# A minibinder against an SgcJ/EcaC family oxidoreductase

The target was an SgcJ/EcaC family oxidoreductase from Gammaproteobacteria, possibly a single domain of it.

Target sequence: MAHSTQVYDAIVAADQAFMAAFHQGNAAAVADLYSRDGQFLQPNGGFVKGRQAIRDTFQAIMDMGAKEIRLAALEVEDYGDTAAEIGTYVLEGDGGQVLDQGKFMVLWHRENGQWRLYRDMINSSMPAH

Starting binder, 63 residues: MNYDFVFWLIERILKVNGYKNPEIAKKAEKLLKEAQEVGEKDEKKFSELMKEVAKLVRELLAQ

Predicted starting complex, target first:
């Protein structure tokens, strides 16, 4: 069954750790939440592979004024040491100004007792230019 | 290094917020285009351009 309270709570806690690292402006801490071979699958572009590239991407996002990312889990499906999450994100600047918003699908891997982002796909829900 | 989402996000921010200060927005857009043309050919120049773009974007958002 896709609904496991223990795994759901653990993934929500991992989302909260992601939001906290982003709030602190700590791109290295954000990247450390990914698996070593994790990937950020960005909209309208190519793959961002590995923690260093992911750190650089989030540093650039923070540098232009992004202050918060708000994550909300909608679904979590438990596959043992893998979990699939669907949720929404809102990227905000100072004062809650919405810079981008959309939905995501994340495959999580449990590594040494810690859930890490393995494949992180986001899709903006804002209109095309 | 793949910055496609970062470029897209900056372009959207400039389009939505540019009315707040068109001169800043125009300068940021010009520097972003220069950064995209430089790309990986000159990593130091690219980094310098992107830092300036980020500063201008922050200034625009603070208007």
């Amino acid at each position: 069954m896709a609904h496991s309270t223990q795994v759901y709570d653990a993934i929500v806690a991992a989302d909260q750790a992601f939001m906290a690292a982003f709030h602190q402006g700590n791109a290295a801490a954000v990247a450390d939440l990914y698996s070593r071979d994790g990937q950020f699958l960005q909209p309208n572009g190519g793959f961002v592979k590995g923690r260093q590239a992911i750190r650089d991407t989030f540093q650039a996002i923070m540098d232009m004024g992004a202050k918060e990312i708000r994550l909300a889990a909608l679904e979590v499906e438990d596959y043992g040491d893998t979990a699939a999450e669907i949720g929404t994100y809102v990227l905000e600047g100072d004062g809650g100004q919405v810079l981008d918003q959309g939905k995501f699908m994340v495959l999580w891997h449990r590594e040494n007792g810690q859930w890490r982002l393995y494949r992180d796909m986001i899709n903006s829900s804002m209109p095309a230019h | 290094m793949n910055y496609d989402f970062v470029f897209w996000l900056i372009e959207r921010i400039l389009k939505v917020n540019g009315y707040k200060n068109p001169e800043i927005a125009k300068k940021a857009e010009k520097l972003l285009k220069e950064a995209q043309e430089v790309g990986e050919k000159d990593e130091k120049k690219f980094s310098e351009l992107m830092k300036e773009v980020a500063k201008l974007v922050r200034e625009l958002l603070a208007q």

The target's site comprised a strand and loop from Phe40 to Val48, a helical stretch from Ala53 to Met64, strand residues including Leu91, Leu99 and Ile122, and the tail from Met126 to His129. The binder met it with its N-terminal loop and first and third helices.

All structures and outcomes here were computed, not measured. Each variant was compared with the baseline, the best design up to that point. Swaps were always in the binder, and three-letter names refer to the target unless marked otherwise.

## The helical face and its edges

The first variant changed tyrosine 3 to proline and lysine 15 to arginine. The tyrosine had rested on Asp56 and Ala60, while the lysine grazed His129. Predicted affinity fell. Arginine packed on His129 and hydrogen-bonded to the Ala128 backbone, but proline found no steady partner, so losing the aromatic ring probably outweighed that gain.

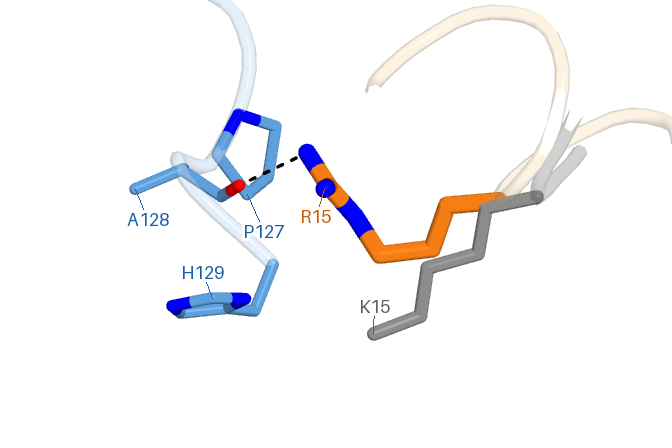
Lysine 15 to arginine near Pro127, Ala128 and His129, with the old side chain gray, the new one orange and target residues blue. Throughout, dashed lines are the polar contacts of just the one model drawn; the description keeps to bonds found in a majority of the models.

Next came leucine 9 to histidine, alanine 54 to isoleucine, valine 57 to lysine and leucine 61 to phenylalanine. Together the old residues had covered Asp63, Met64 and Leu99. The modelled binder was much looser, with no reliable pose. Polar and bulkier groups probably suited this hydrophobic patch poorly, though no single swap could be blamed.

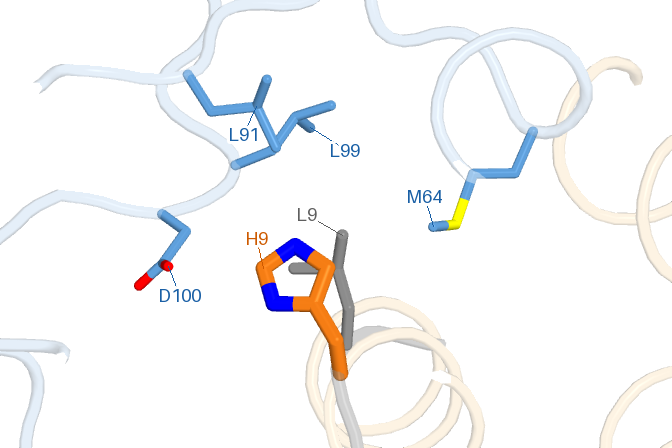
Leucine 9 to histidine, overlaid on the earlier pose, near Met64, Leu91, Leu99 and Asp100.

Another variant took arginine 12 to methionine and arginine 58 to lysine. The first had lain on Met126 and bonded to the Pro127 backbone; the second had packed along Asp63 to Gly65 and bonded to the Asp63 backbone. The prediction was weaker binding. Both replacements kept some packing but lost the hydrogen bonds, a plausible cause.

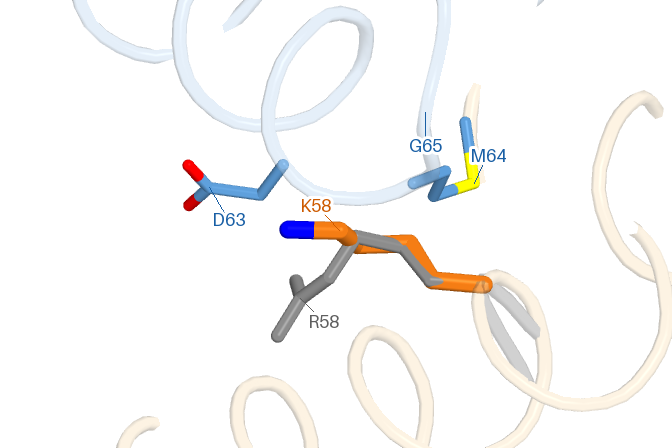
Arginine 58 to lysine beside Asp63, Met64 and Gly65.

## The N-terminal loop and first helix

Asparagine 2 to glutamine was paired with arginine 12 to tryptophan, the arginine again giving up its place on Met126 and Pro127. The asparagine had bonded to Gln42 and touched Gly46. The predicted interaction was more favourable, and this became the baseline. Glutamine kept a backbone bond to Gln42, packed on Val48 and Ala53, and bonded to Thr57 and the Ala53 backbone, presumably through its extra reach. Tryptophan spread over Met126, Pro127 and His129. Either could have helped.

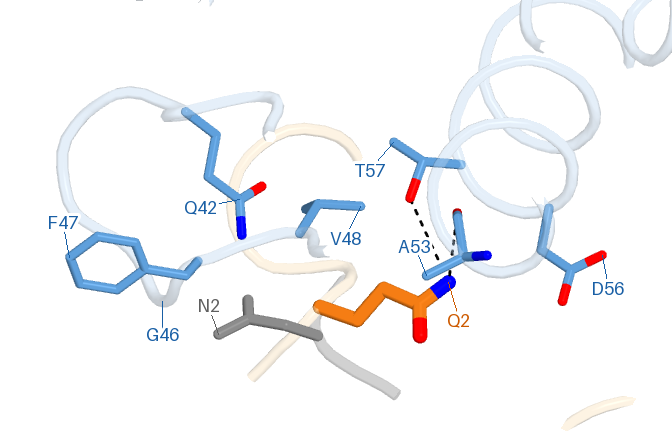
Asparagine 2 to glutamine among Gln42, Gly46, Val48, Ala53 and Thr57.

Aspartate 4 to serine followed, with arginine 58 to lysine. The aspartate had touched Gly45 and bonded to the Gly46 backbone, and the arginine to that of Asp63. Computed affinity dropped sharply. Serine only brushed the loop, and lysine again packed without bonding. Both losses may have mattered, although the contacts hardly explained so large a fall.

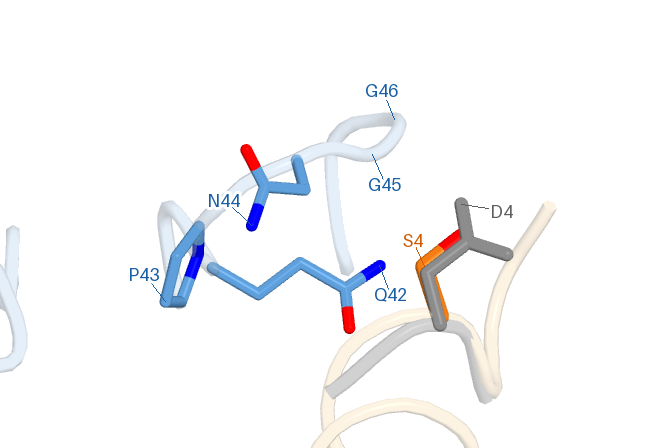
Aspartate 4 to serine against the loop from Gln42 to Gly46.

The next swaps were leucine 9 to isoleucine and lysine 15 to arginine. Leucine had contacted Met64, Leu91 and Asp100, with lysine just reaching His129. This gave a looser binder in the model. Arginine packed on His129, but isoleucine lost Asp100, suggesting that branching near the backbone fitted less well.

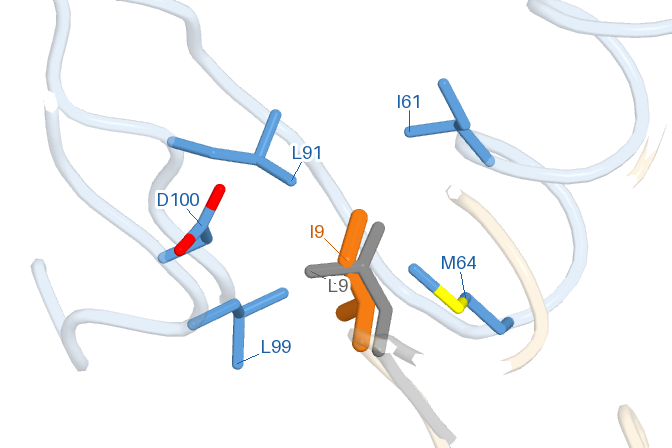
Leucine 9 to isoleucine near Met64, Leu91, Leu99 and Asp100.

One variant combined glutamine 2 to arginine, phenylalanine 5 to glutamine, alanine 54 to methionine and arginine 58 to tyrosine. Glutamine had bridged Gln42, Ala53 and Thr57; phenylalanine had nestled among Phe40, Gln42, Pro43, Ile61 and Ile122; the others had met the Asp63 region. Binding was expected to weaken greatly, and no dependable pose emerged. A polar amide in the ring's largely hydrophobic pocket was one likely contributor.

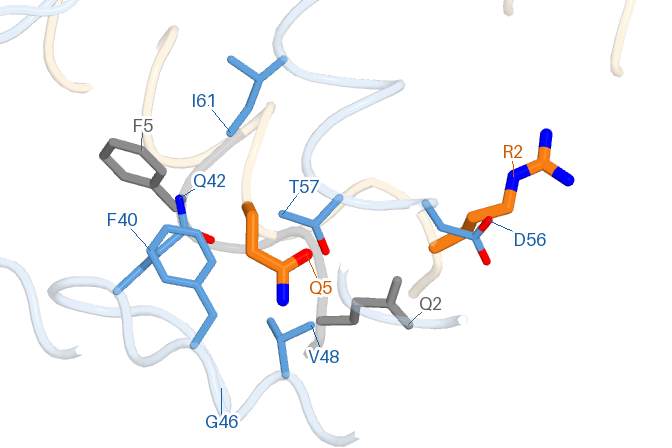
Phenylalanine 5 to glutamine and glutamine 2 to arginine near Phe40, Gln42, Thr57 and Ile61.

Then came glutamate 11 to aspartate, isoleucine 13 to asparagine, arginine 58 to glutamate and leucine 61 to valine. The originals had touched, respectively, His129, Met64 and Leu99, Asp63 to Gly65, and Leu99. The modelled interaction was strongly disfavoured, leaving the pose uncertain. Reduced hydrophobic cover over Leu99 and a negative charge near Asp63 could both have hurt.

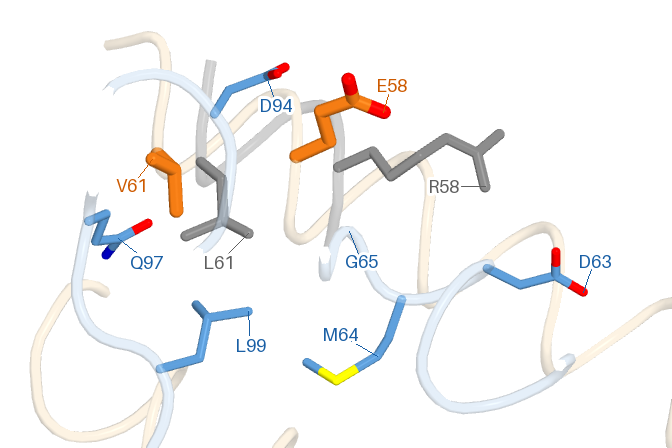
Arginine 58 to glutamate and leucine 61 to valine near Asp63, Met64 and Leu99.

## Around Gln42 and the target's tail

Methionine 1 to phenylalanine came with phenylalanine 5 to asparagine. Both old residues had bonded to Gln42 through their backbones, and the ring had filled the pocket by Ile61 and Ile122. Predicted affinity fell steeply. The new phenylalanine made no lasting contact, while asparagine sat by Val48 and Thr57. The binder's Trp8 moved onto Pro43 and Ile122, suggesting a shift to fill the vacated pocket.

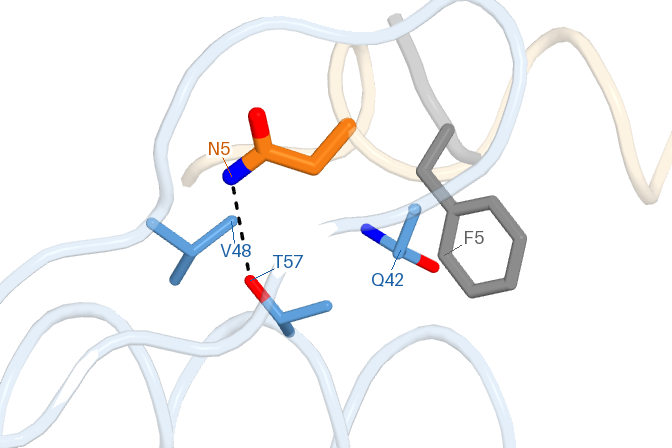
Phenylalanine 5 to asparagine near Gln42, Val48 and Thr57, with the old binder overlaid on the new pose.

The following variant took methionine 1 to asparagine, aspartate 4 to glycine, tryptophan 12 to arginine and valine 16 to glutamine. Methionine had bonded to Gln42, aspartate to Gly46, and tryptophan had covered the tail; valine had no steady partner. The binder was predicted to be tighter and became the baseline. Asparagine added a backbone-to-backbone bond with Gly46, arginine regained the Pro127 bond, and glycine and glutamine touched little. Glycine perhaps let the chain settle against the loop, but no swap was isolated. The aspartate's bond was evidently dispensable here.

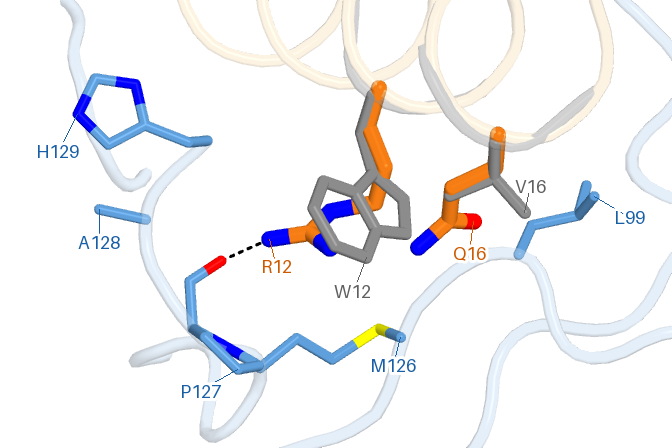
Tryptophan 12 to arginine and valine 16 to glutamine near Met126, Pro127 and His129.

Asparagine 1 to phenylalanine, phenylalanine 5 to alanine and arginine 12 to methionine were tried together. The old residues had held Gln42 and Gly46, the Ile122 pocket, and Met126 and Pro127. The model indicated much weaker binding. The Gly46 and Pro127 bonds vanished, alanine could not reach Ile61 or Ile122, and the binder's Gln2 released Ala53 and Thr57. The damage was probably cumulative.

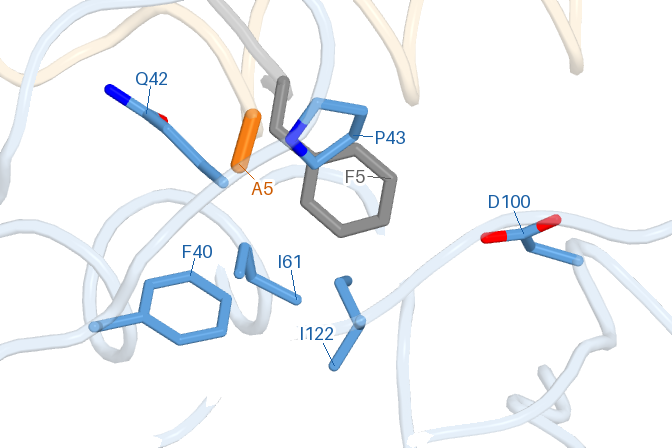
Phenylalanine 5 to alanine among Phe40, Gln42, Pro43, Ile61 and Ile122.

Next were tyrosine 3 to alanine and asparagine 21 to serine. Tyrosine had lain on Ala60, while asparagine had no regular target contact. The computed interaction was far less favourable. Alanine merely grazed Gln42, serine stayed clear, and the binder's Gln2 lost its bonds to Ala53 and Thr57. The ring may have braced its neighbour.

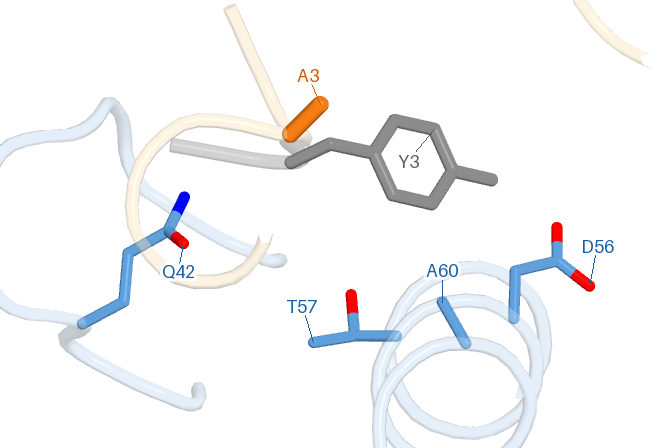
Tyrosine 3 to alanine near Gln42, Asp56, Thr57 and Ala60.

Isoleucine 10 to valine was combined with lysine 15 to tyrosine and glutamate 40 to aspartate. Isoleucine had skimmed Met64, lysine now packed on His129 and bonded to its backbone, and glutamate had no steady contact. Predicted affinity improved, making this the baseline. Valine packed on Met64, tyrosine lay against His129, and aspartate stayed away. The binder's Gly4 gained a backbone bond to Gln42 and its Leu9 traded Met64 and Asp100 for Leu99, so the helix may have seated better.

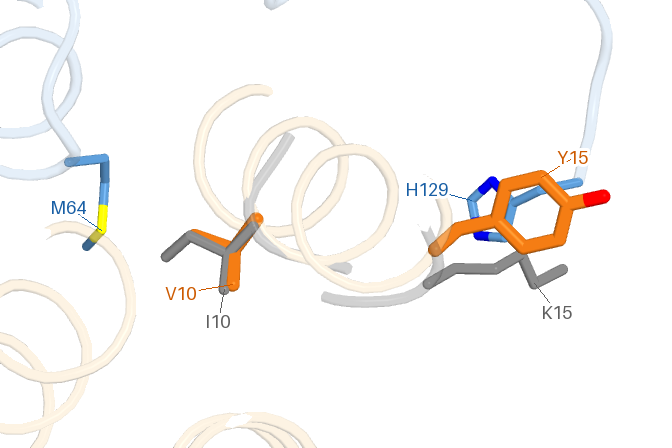
Lysine 15 to tyrosine and isoleucine 10 to valine, with His129 and Met64.

Glycine 4 to alanine, arginine 12 to glutamate and alanine 54 to glycine followed. The originals had engaged Gln42, Met126 and Pro127, and Asp63 and Met64, respectively. The modelled binder was neither tighter nor looser, so the baseline stood. Alanine kept the Gln42 bond, glutamate packed on Met126 and bonded to His129, and glycine barely reached the target. Gains and losses may have cancelled.

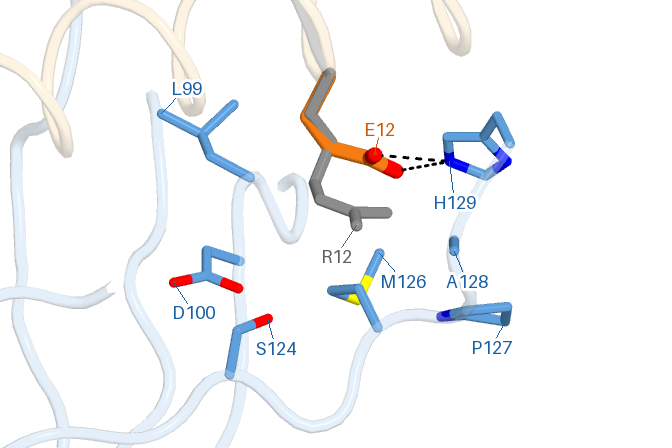
Arginine 12 to glutamate beside Met126, Pro127 and His129.

## The Met64 and Leu99 patch and neighbouring contacts

Valine 57 to isoleucine came with leucine 61 to tyrosine, at positions that had covered Met64 and Leu99, respectively. Binding was expected to be far weaker. Isoleucine stayed on Met64, but tyrosine left Leu99 to bond with Gln97, and the binder's Arg58 lost its Asp63 bond. The added bulk probably displaced the helix.

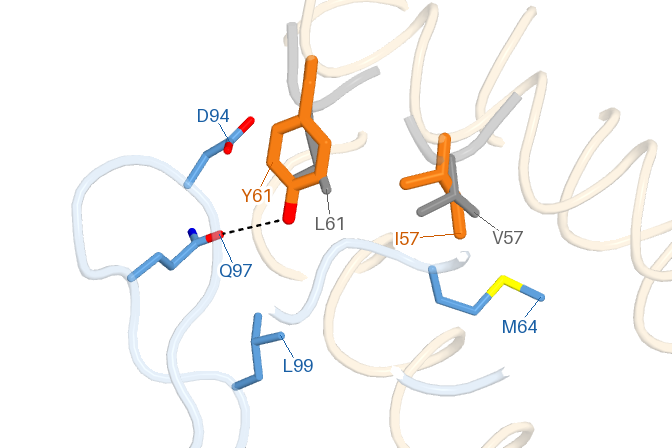
Leucine 61 to tyrosine and valine 57 to isoleucine near Met64, Gln97 and Leu99, with the old binder overlaid on the new pose.

Another pair was glutamine 2 to isoleucine and tyrosine 3 to lysine. Glutamine had bonded to Gln42, Ala53 and Thr57, and tyrosine had covered Asp56 and Ala60. The predicted interaction was heavily disfavoured. Isoleucine touched only Asp56, lysine nothing consistently, and backbone bonds from binder positions 1 and 4 disappeared. The N-terminal segment apparently worked as a unit.

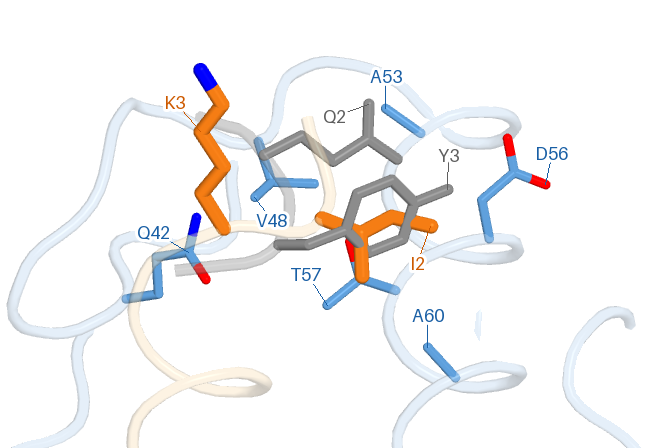
Glutamine 2 to isoleucine and tyrosine 3 to lysine near Gln42, Ala53, Asp56, Thr57 and Ala60.

Valine 53 to alanine, arginine 58 to valine and leucine 61 to asparagine altered the third helix's contacts with Met64, Asp63 and Gly65, and Leu99. Computed affinity was much lower. Alanine and valine largely lost touch, and asparagine bonded to Gln97. As with tyrosine, that bond seemed poor compensation for lost hydrophobic packing.

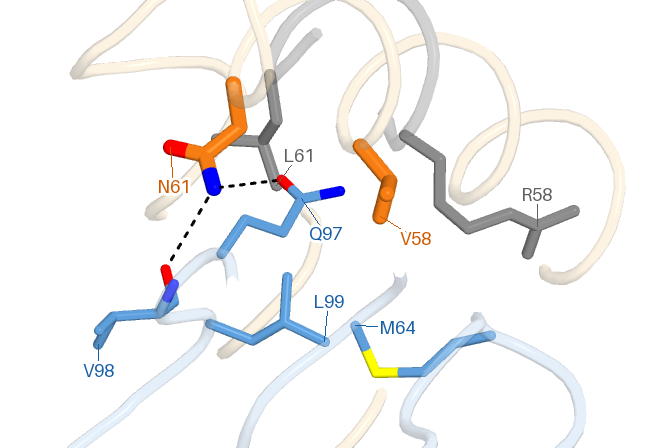
Leucine 61 to asparagine and arginine 58 to valine near Met64, Gln97 and Leu99, with the old binder overlaid on the new pose.

Valine 6 to alanine was paired with leucine 9 to alanine. Valine had packed on Ala60 and Met64, leucine on Leu91 and Leu99. The prediction was a much looser binder without a credible pose. Methyl groups were probably too small to fill the middle of the interface.

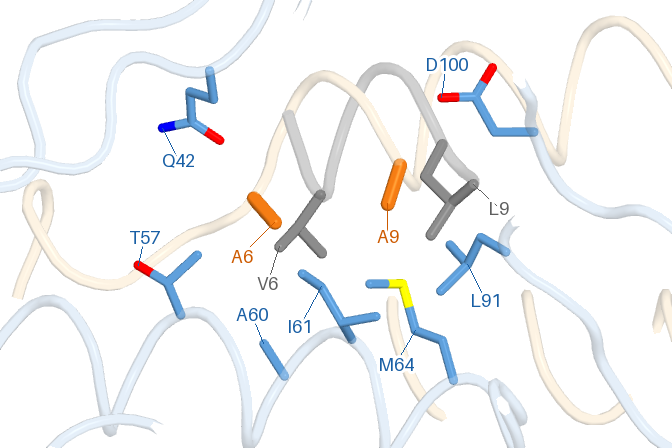
Valine 6 and leucine 9 to alanine near Ala60, Met64 and Leu91.

Asparagine 1 to glutamine, tyrosine 3 to leucine, phenylalanine 5 to alanine and glutamine 16 to glutamate came together. The first three had held Gln42 and Gly46, Asp56 and Ala60, and the Ile122 pocket; the last had grazed Val98 and Met126. Modelled binding weakened. Most N-terminal contacts went, while glutamate packed on Met126 and the binder's Trp8 moved onto Gln42 and Pro43. That may have softened the loss, though a similar shift had not rescued asparagine at position 5.

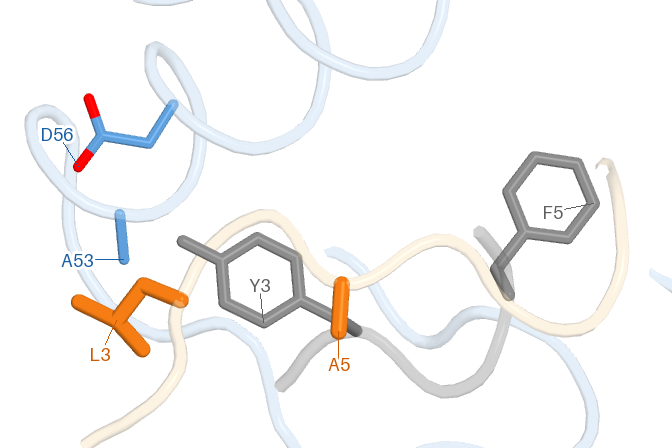
Phenylalanine 5 to alanine and tyrosine 3 to leucine near Ala53 and Asp56, with the old binder overlaid on the new pose.

## What the target wanted

The best design was the baseline that introduced binder Val10, Tyr15 and Asp40, retaining the earlier Asn1, Gln2, Gly4 and Gln16. It was predicted to bind far better than the start, with a confidently modelled interface.

Final binder: NQYGFVFWLVERILYQNGYKNPEIAKKAEKLLKEAQEVGDKDEKKFSELMKEVAKLVRELLAQ

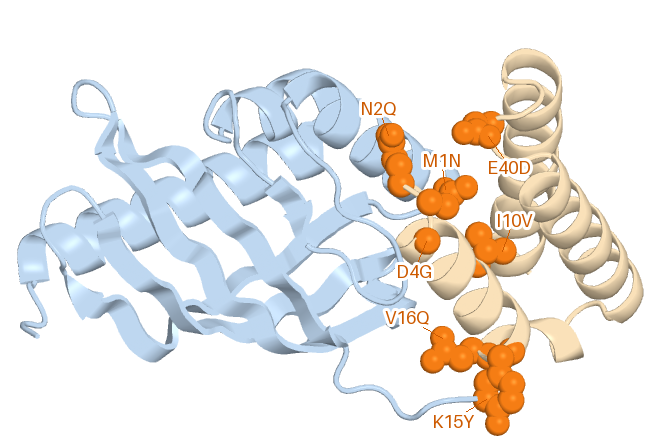
The final complex, target pale blue and binder pale orange, with side chains differing from the start as orange spheres.

The predictions favoured a binder N-terminus whose backbone bonded to Gln42 and Gly46, with glutamine at position 2 reaching Ala53 and Thr57 and glycine or alanine at 4. They favoured aromatic rings at 3, over Asp56 and Ala60, and at 5, against Pro43, Ile61 and Ile122. The binder's Trp8, never swapped, covered Asp100 and Ser124.

The patch formed by Met64, Leu91 and Leu99 suited closely fitted aliphatic residues: valines at binder positions 6, 10, 53 and 57, leucines at 9 and 61, and isoleucine at 13. Arginine at 58 supplied a bond to the Asp63 backbone that lysine did not. The target's tail was more tolerant, accommodating arginine, tryptophan or glutamate at 12 and tyrosine at 15.

Because swaps always came in groups, these preferences remained inferences. The predictions argued most consistently against removing either N-terminal ring, and against shrinking, enlarging or adding polarity to the side chains covering Leu99.